Editing a helical minibinder against a 2TM effector domain protein

The starting design was an 84-residue minibinder that laid two helices against a largely helical surface of its target, a SMODS and SLOG-associating 2TM effector domain-containing protein. All structures and outcomes described here were predicted by computer, and none was tested experimentally.

Target sequence: MYQTRYWNLLKELKAQVAYLHGYAARDELYDKAVNIFLGLTSSVSIAGWAIWTEYQLVWACIIAASQVVTAIKPFFPFNQRLKVVSELNNHIQSIFLETERGWFKVSEGQLSEEEIHNETVKLKDRVLSAERATLNGVILPRKLDLKKSSEASADEYFTINYLS

Starting binder sequence: GKEKIIFKIKFLKFLLPFLKFIRKIVEDALDDIYYKSDYDDDDYEDDEEIYENLIIIARALLDIAEFIAKEFLEELKEEREEEE

Backbone model:
Amino acid sequence: MYQTRYWNLLKELKAQVAYLHGYAARDELYDKAVNIFLGLTSSVSIAGWAIWTEYQLVWACIIAASQVVTAIKPFFPFNQRLKVVSELNNHIQSIFLETERGWFKVSEGQLSEEEIHNETVKLKDRVLSAERATLNGVILPRKLDLKKSSEASADEYFTINYLS
Amino acid sequence: GKEKIIFKIKFLKFLLPFLKFIRKIVEDALDDIYYKSDYDDDDYEDDEEIYENLIIIARALLDIAEFIAKEFLEELKEEREEEE
């Protein structure tokens, strides 16, 4: 019973590591892509295409969109959220490795049910502390596609490393 | 001539996927705002509404630009094929 709870925590931590990694990678990509877009729309090369009078409506729409994006870019969450998520993931990775190391003792029967419970609570307490210290009230919108892929990645990890 | 048409086609073929990707980013930012408003109930109102409206405008402008650019690309492809 408590051995199963410890194992479930181990699986959840691996899925969380994969989820936060994907979250940070996508936010980084989004931040870079927006910056490239704004750089291109402000380029003299793009202004040269504006003399293309037959298609000036396309250029006007792109430039107008870039001006709106410039005005709202400070409110995009990607760059600041990237840093927060990356820092949290570093902590969760460390906790995952410690949890995986402890699984040896749990699976070998070296710990009583009380000792397994205490270790599980200790590790959960460290996760909560890492979240409080890193997130500091920041809301992370749930990304369903990343959740599904992260759970699949975690399942694959445990199938490869523990099923045989 | 033909070189000018081919260059326009290459430029639009590069531009269209990039505009689609920027639109997706803007849409994901809007989804994040909707996620937050579902959780917080009604304690933020004025600033986030303005931000949401600006994102919607940016999305609409990108949609218009993409639609018109697609039409130009198809027209240029037909013009190139007629000149074989």
């Amino acid at each position: 019973m408590y051995q199963t709870r410890y194992w479930n925590l181990l699986k959840e931590l691996k899925a969380q590591v994969a989820y936060l990694h994907g979250y940070a990678a996508r936010d980084e990509l989004y931040d870079k892509a927006v910056n490239i877009f704004l750089g291109l729309t402000s380029s003299v090369s793009i202004a040269g295409w504006a003399i293309w009078t037959e298609y000036q409506l396309v250029w006007a729409c792109i430039i107008a969109a870039s001006q709106v994006v410039t005005a709202i870019k400070p409110f995009f969450p990607f760059n600041q959220r990237l840093k927060v998520v990356s820092e949290l993931n570093n902590h969760i990775q460390s906790i995952f490795l410690e949890t995986e190391r402890g699984w040896f003792k749990v699976s070998e029967g070296q710990l009583s049910e009380e000792e397994i419970h205490n270790e599980t609570v200790k590790l959960k307490d460290r996760v909560l502390s890492a979240e409080r210290a890193t997130l500091n009230g920041v809301i992370l919108p749930r990304k369903l596609d990343l959740k599904k892929s992260s759970e699949a990645s975690a399942d694959e990890y445990f199938t490869i490393n523990y099923l045989s | 001539g033909k070189e000018k048409i081919i260059f326009k086609i290459k430029f639009l073929k590069f531009l269209l996927p990039f505009l689609k990707f920027i639109r997706k980013i803007v849409e994901d930012a809007l989804d994040d705002i909707y996620y937050k408003s579902d959780y917080d109930d009604d304690d933020y109102e004025d600033d986030e509404e303005i931000y949401e409206n600006l994102i919607i405008i940016a999305r609409a402008l990108l949609d218009i630009a993409e639609f018109i650019a697609k039409e130009f690309l198809e027209e240029l492809k037909e013009e190139r094929e007629e000149e074989e």

Below, target residues are always identified as the target's, and all others belong to the binder. On the first helix, F11, L15, F18, L19, F21, I22 and I25 formed a hydrophobic stripe across target W59, I62, F37, A33 and Y30. Farther along, D28 hydrogen-bonded to target Y30, D32 made salt bridges with target R81 and K143, and Y35 rested on the loop around target P141. The second helix ran back alongside, from Y51 on target F75 to F72 on target Y55 and V58. This design was the initial running best.

Relative to the running best, F21W, D32E, Y39Q and I57T together were predicted to strongly disfavor complex formation. F21 had covered target L29, Y30 and A33, and D32 had held two salt bridges, while Y39 and I57 contributed little contact. The edited binder could not be placed reliably, so its contacts offered no explanation. The edits were discarded.

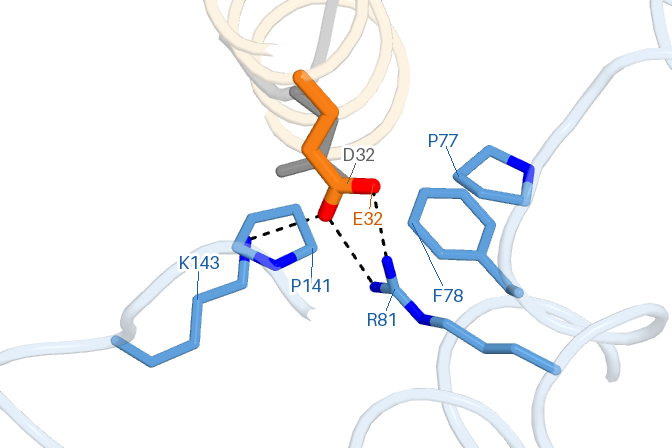
D32E near target R81, P141 and K143, with the old side chain in gray, the new one in orange and target residues in blue. Dashes in these pictures mark polar contacts in a single prediction; the text follows the consensus of the predictions, so the two can differ.

The next design carried K8V, F18W, D32Y and A65V, and was predicted to bind more weakly than the running best. K8 had leaned on target W52 and F18 on target F37, while A65 only grazed the target. Again no dependable pose emerged. Tyrosine cannot replace the charge of D32, a plausible cost, though any of the four edits could have contributed.

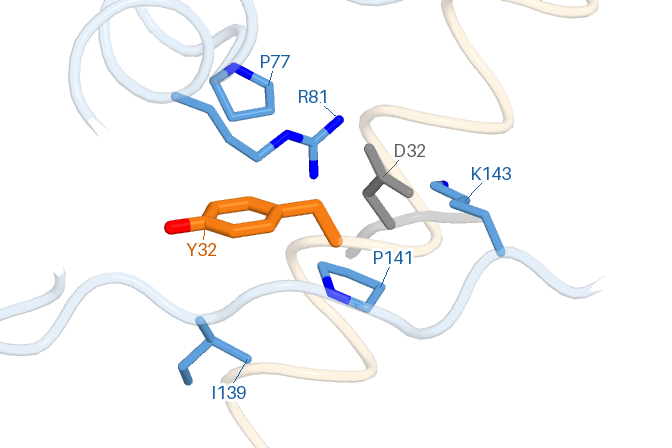
D32Y with target P77, R81, I139, P141 and K143.

For Y39E, D47Q, L61Y and F72I, predicted binding was up. L61 had touched target A64 and A65, and Y61 extended that contact to target C61. Such small side chains leave a shallow surface that an aromatic ring may cover well. Q47 began to brush target F75, I72 kept target Y55 but lost target V58, and position 39 still made no lasting contact. Elsewhere, K24 gained a hydrogen bond to target Y30 while approaching the like-charged target R26. All four edits were carried forward.

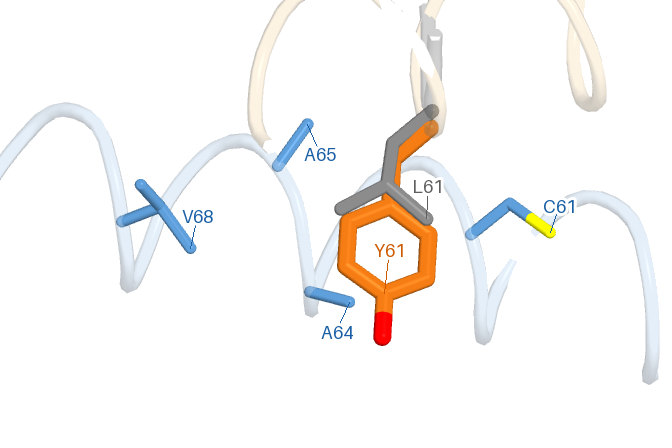
L61Y with target C61, A64, A65 and V68.

According to the prediction, F7Y and I64Q made the binder no better or worse at holding the target. Y7 reached target W52, where F7 had made no steady contact, and Q64 lay against target C61 just as I64 had. Either both changes mattered little or they offset each other. Neither was kept.

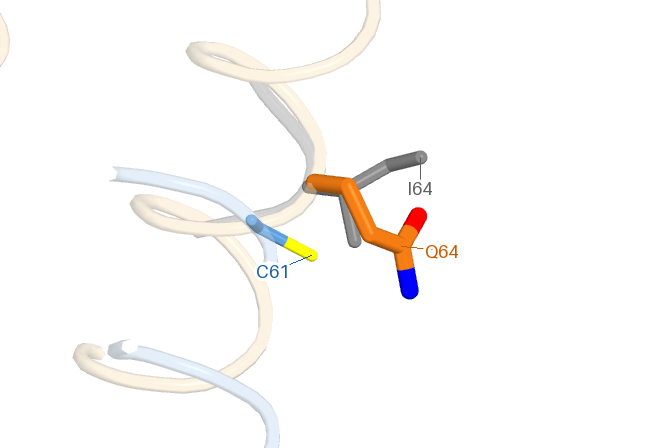
I64Q beside target C61.

In modelled binding, the design with I22M and A69M underperformed the running best. I22 had sat against target A33 and F37, whereas M22 met target V34 and F37. M69, though much longer than alanine, still only skimmed the target, and L15 moved from target I62 to target W59. The flexible methionines may have rearranged the packing without tightening it.

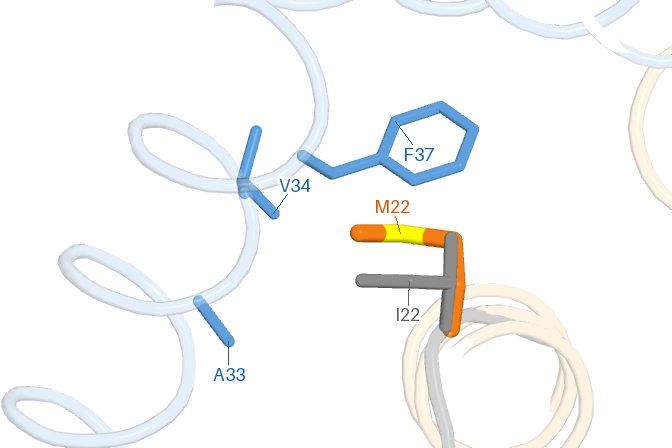
I22M with target A33, V34 and F37.

L12M and L54G, within the binding region, were predicted to favor binding. Both reduced direct contact: M12 left target W52, and G54 only grazed target V68 and I72, against which leucine had packed. Nearby, however, Y51 gained contacts with target I72 and F76, and Q47 settled onto target F75. Removing the leucine may have let this stretch of the second helix sit better, although the edits were not tested separately. Both entered the running best.

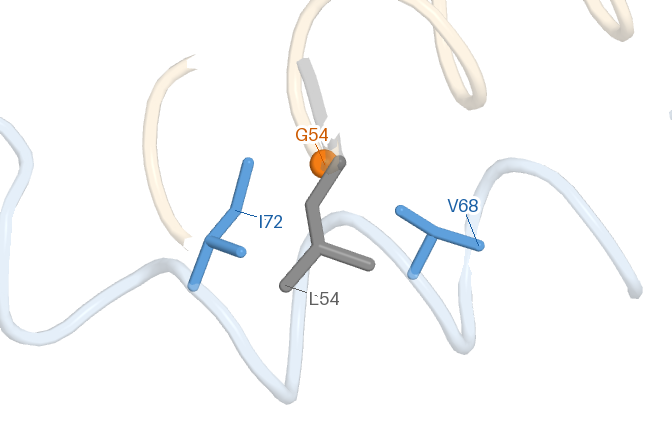
L54G opposite target V68 and I72.

Relative to that new running best, Y51H and A69S seemed in the model to disfavor complex formation. Y51 had contacted target I72, F75 and F76 and hydrogen-bonded to the backbone of target F75. The smaller histidine kept only the packing against target F75. Since S69 brushed target V58 much as alanine had, losing the tyrosine was the likelier cause.

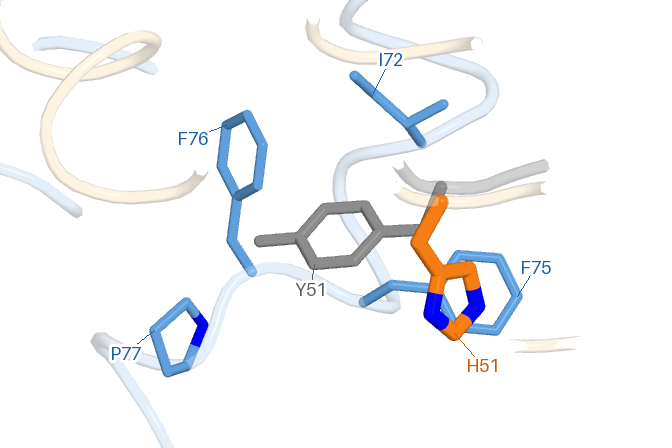
Y51H with target I72, F75, F76 and P77.

A design with F21L and K36A was expected to bind about as strongly as the running best. Leucine retained target A33 but gave up the ring's contacts with target L29 and Y30, and A36 lost a faint touch on target I139. F18 meanwhile picked up target I36. A ring at position 21 therefore appeared dispensable here, but the edits were not adopted.

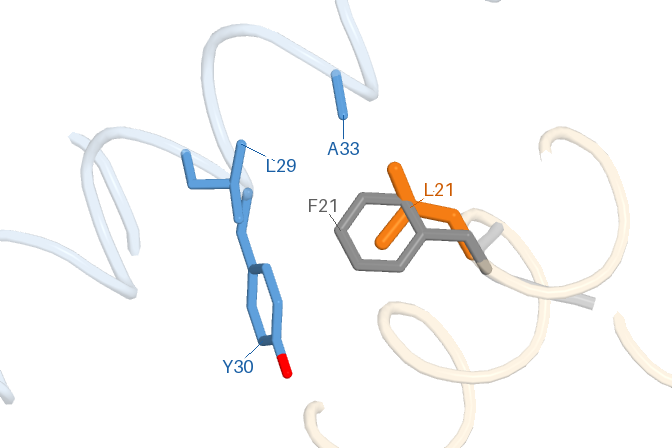
F21L with target L29, Y30 and A33.

With L19I, K24H, I72V and L76M, computed binding was down. I19 still met target I62, and H24 kept the hydrogen bond to target Y30 without the like-charge pairing with target R26. V72 lost target V58, while M76 pressed more closely on target Y55. D28 also traded its hydrogen bond to target Y30 for a salt bridge with target K143. These mixed changes pointed to no single cause.

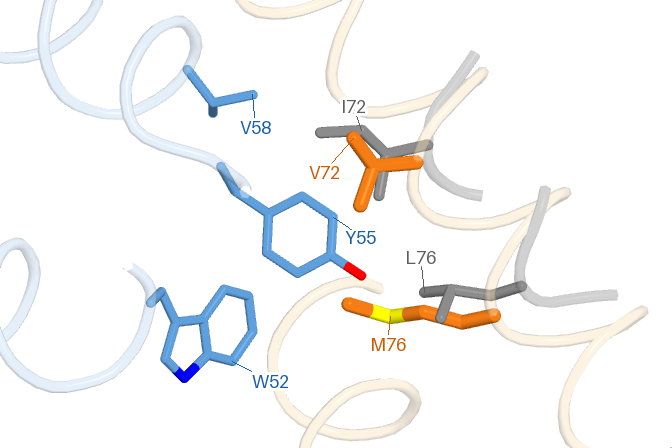
I72V and L76M with target W52, Y55 and V58.

According to the model, I22M, K36E, I50A and Y61F made the binder much worse at holding the target. M22 again exchanged target A33 for target V34, and F61 exchanged target C61 for target V68. A50 lost a light touch on target I72, and E36 barely reached the target loop. Both designs containing I22M had now fallen behind, which cast suspicion on that edit without isolating it.

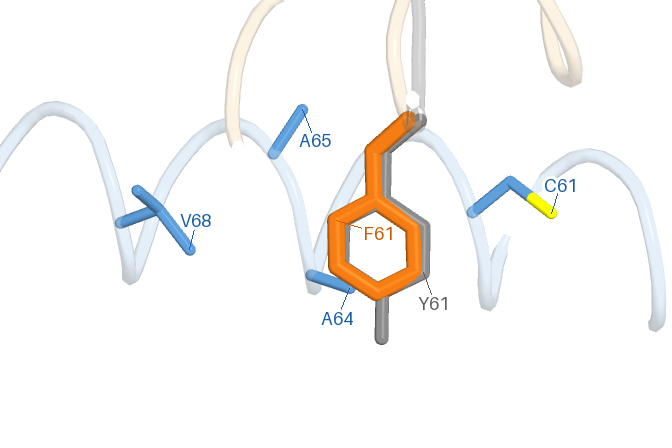
Y61F with target C61, A64, A65 and V68.

The predicted binding of the design with F21Y, E39S, A58V and A65L fell far below that of the running best. Y21 lost target L29, and S39 lost a slight contact with target I139. Despite being larger than alanine, V58 made poorer contact with target V68. L65 pressed onto target C61 and I62, while L15 and L19 both came off target I62. Extra bulk on the second helix may have propped the first away from the target.

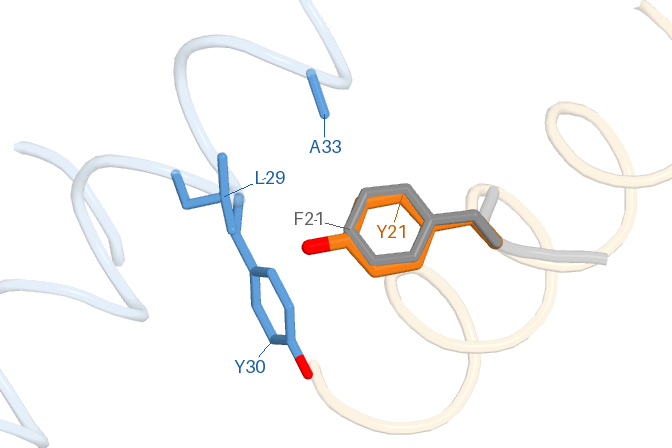
F21Y with target L29, Y30 and A33.

Within the binding region, K24E and Y51V were computed to disfavor binding. E24 removed the positive charge near target R26, but both it and D28 lost their hydrogen bonds to target Y30. V51, like histidine before it, touched only target F75 and lacked the backbone hydrogen bond. This repetition suggested that position 51 benefited from tyrosine's reach and hydroxyl group.

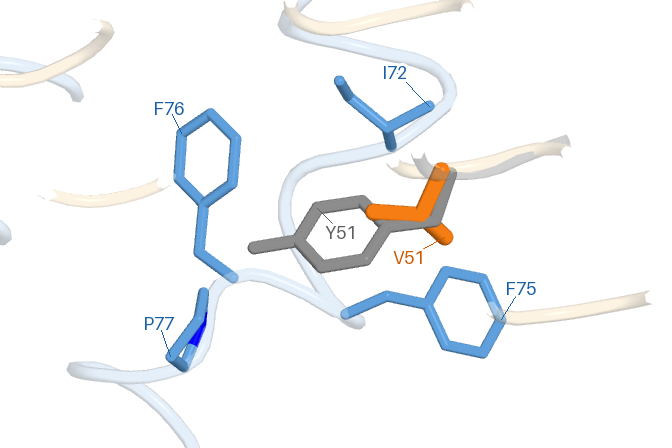
Y51V with target I72, F75, F76 and P77.

Compared with the running best, Y35F and A58N appeared in the prediction to strongly disfavor complex formation. F35 preserved tyrosine's contacts with target I139 and P141. N58, however, lost alanine's contact with target V68, while Q47 slipped off target F75 and Y51 off target F76. The likelier problem was asparagine, a larger, polar residue at a close hydrophobic contact.

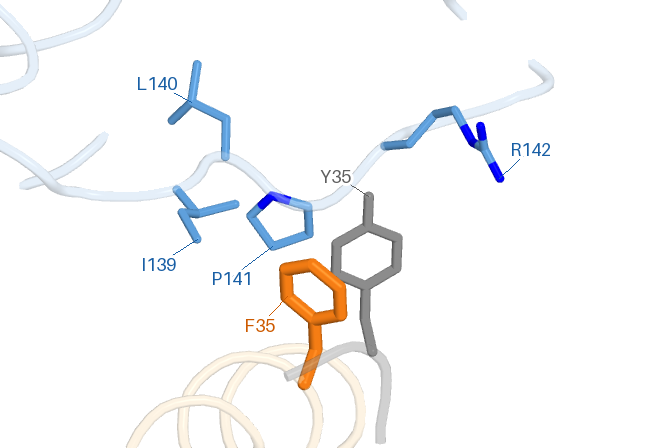
Y35F with target I139, L140, P141 and R142.

The design combining F11L, L15F, K24R and L62A was predicted to bind far more weakly than the running best. L11 kept target W52 but lost target W59, A62 no longer reached target A65, and R24 lost the hydrogen bond to target Y30. F15 remained on target I62, but the whole binder shifted and L19 left that residue. Shrinking two hydrophobic side chains while enlarging another probably spoiled the match between the surfaces.

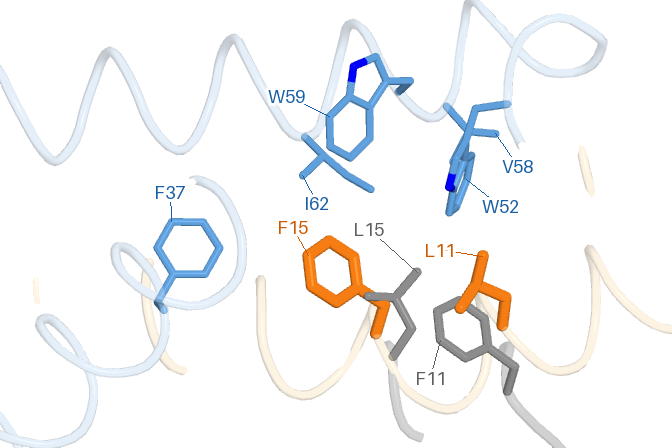
F11L and L15F with target F37, W52, V58, W59 and I62.

For D28E, A58G, A65V and I72V, predicted binding was sharply down. E28 kept aspartate's contacts with target Y30 and added salt bridges to target R26 and K143, and V72 retained both of isoleucine's partners. Yet G58 scarcely reached target V68, and as V65 met target C61, L19 again lost target I62. K24 also lost its hydrogen bond. The new salt bridges apparently could not make up for the disturbed packing.

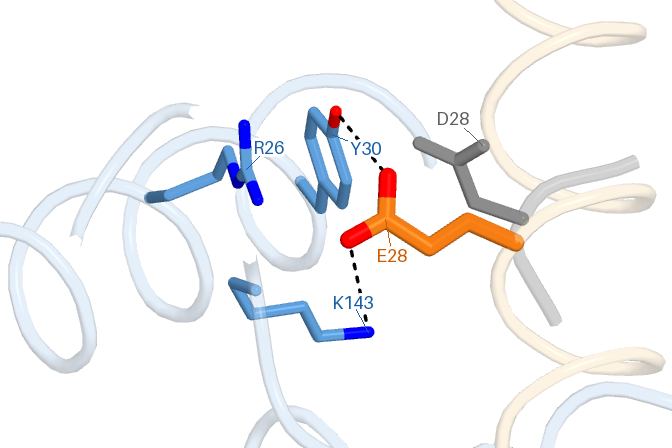
D28E with target R26, Y30 and K143.

By the prediction, I22L, Y51N, A65K and I68Q left the binder much worse at holding the target. N51 lost all of tyrosine's contacts, Q68 lost target L57 and V58, and L22 kept only target F37. K65 reached target C61, and once more a larger residue at position 65 coincided with L19 leaving target I62. Three polar side chains facing hydrophobic surface were probably a poor match.

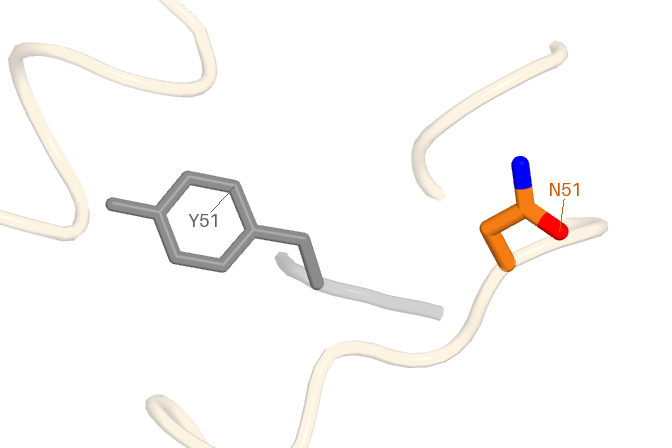
Y51N, with the old binder laid onto the new pose and no target residue near enough to draw.

In computed binding, the design with K24E, D28Y, I50Y and I68W outperformed the running best. D28 had contacted only target Y30, whereas Y28 lay against target R26, Y30, F78 and K143 and hydrogen-bonded to target D27. Y50 turned a faint touch on target I72 into packing against target I72 and F75. E24 kept the hydrogen bond to target Y30 without placing a positive charge near target R26. W68 held target L57 but lost target V58, and I22 lost target A33. The two tyrosines offered the likeliest explanation, though no edit was isolated. All four were kept.

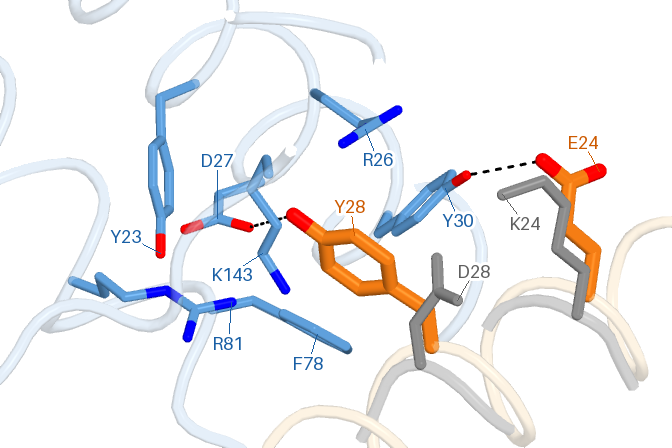
D28Y and K24E with target Y23, R26, D27, Y30, F78, R81 and K143.

That design was the best overall, with a confidently modelled interface and far better predicted binding than the start. It carried L12M, K24E, D28Y, Y39E, D47Q, I50Y, L54G, L61Y, I68W and F72I.

Final binder sequence: GKEKIIFKIKFMKFLLPFLKFIREIVEYALDDIYYKSDEDDDDYEDQEEYYENGIIIARAYLDIAEFWAKEILEELKEEREEEE

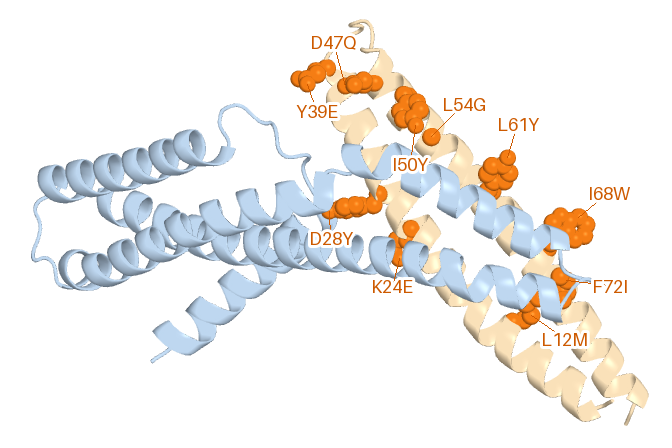
The whole final complex, with the target in pale blue, the binder in pale orange and side chains that differ from the start as orange spheres.

For this target, the predictions favored a long hydrophobic face with tyrosines where broad contact was available: Y28 beside target Y30 and F78, Y50 and Y51 around target I72 and F75, and Y61 over target C61, A64 and A65. Y51 had the most repeated support, since all three designs replacing it fell behind. The better designs also retained F11, L15, L19, I22 and L62 for hydrophobic packing, and the acidic D32 opposite target R81 and K143.

Between the large side chains, the predictions favored small ones: glycine at position 54 and alanine at 58 and 65. Because edits always came in groups, these preferences remain inferences. The changes to avoid appeared to be replacing A58 or D32, enlarging A65, shortening Y51, and accepting extra salt bridges at the expense of hydrophobic contact around target I62 and V68.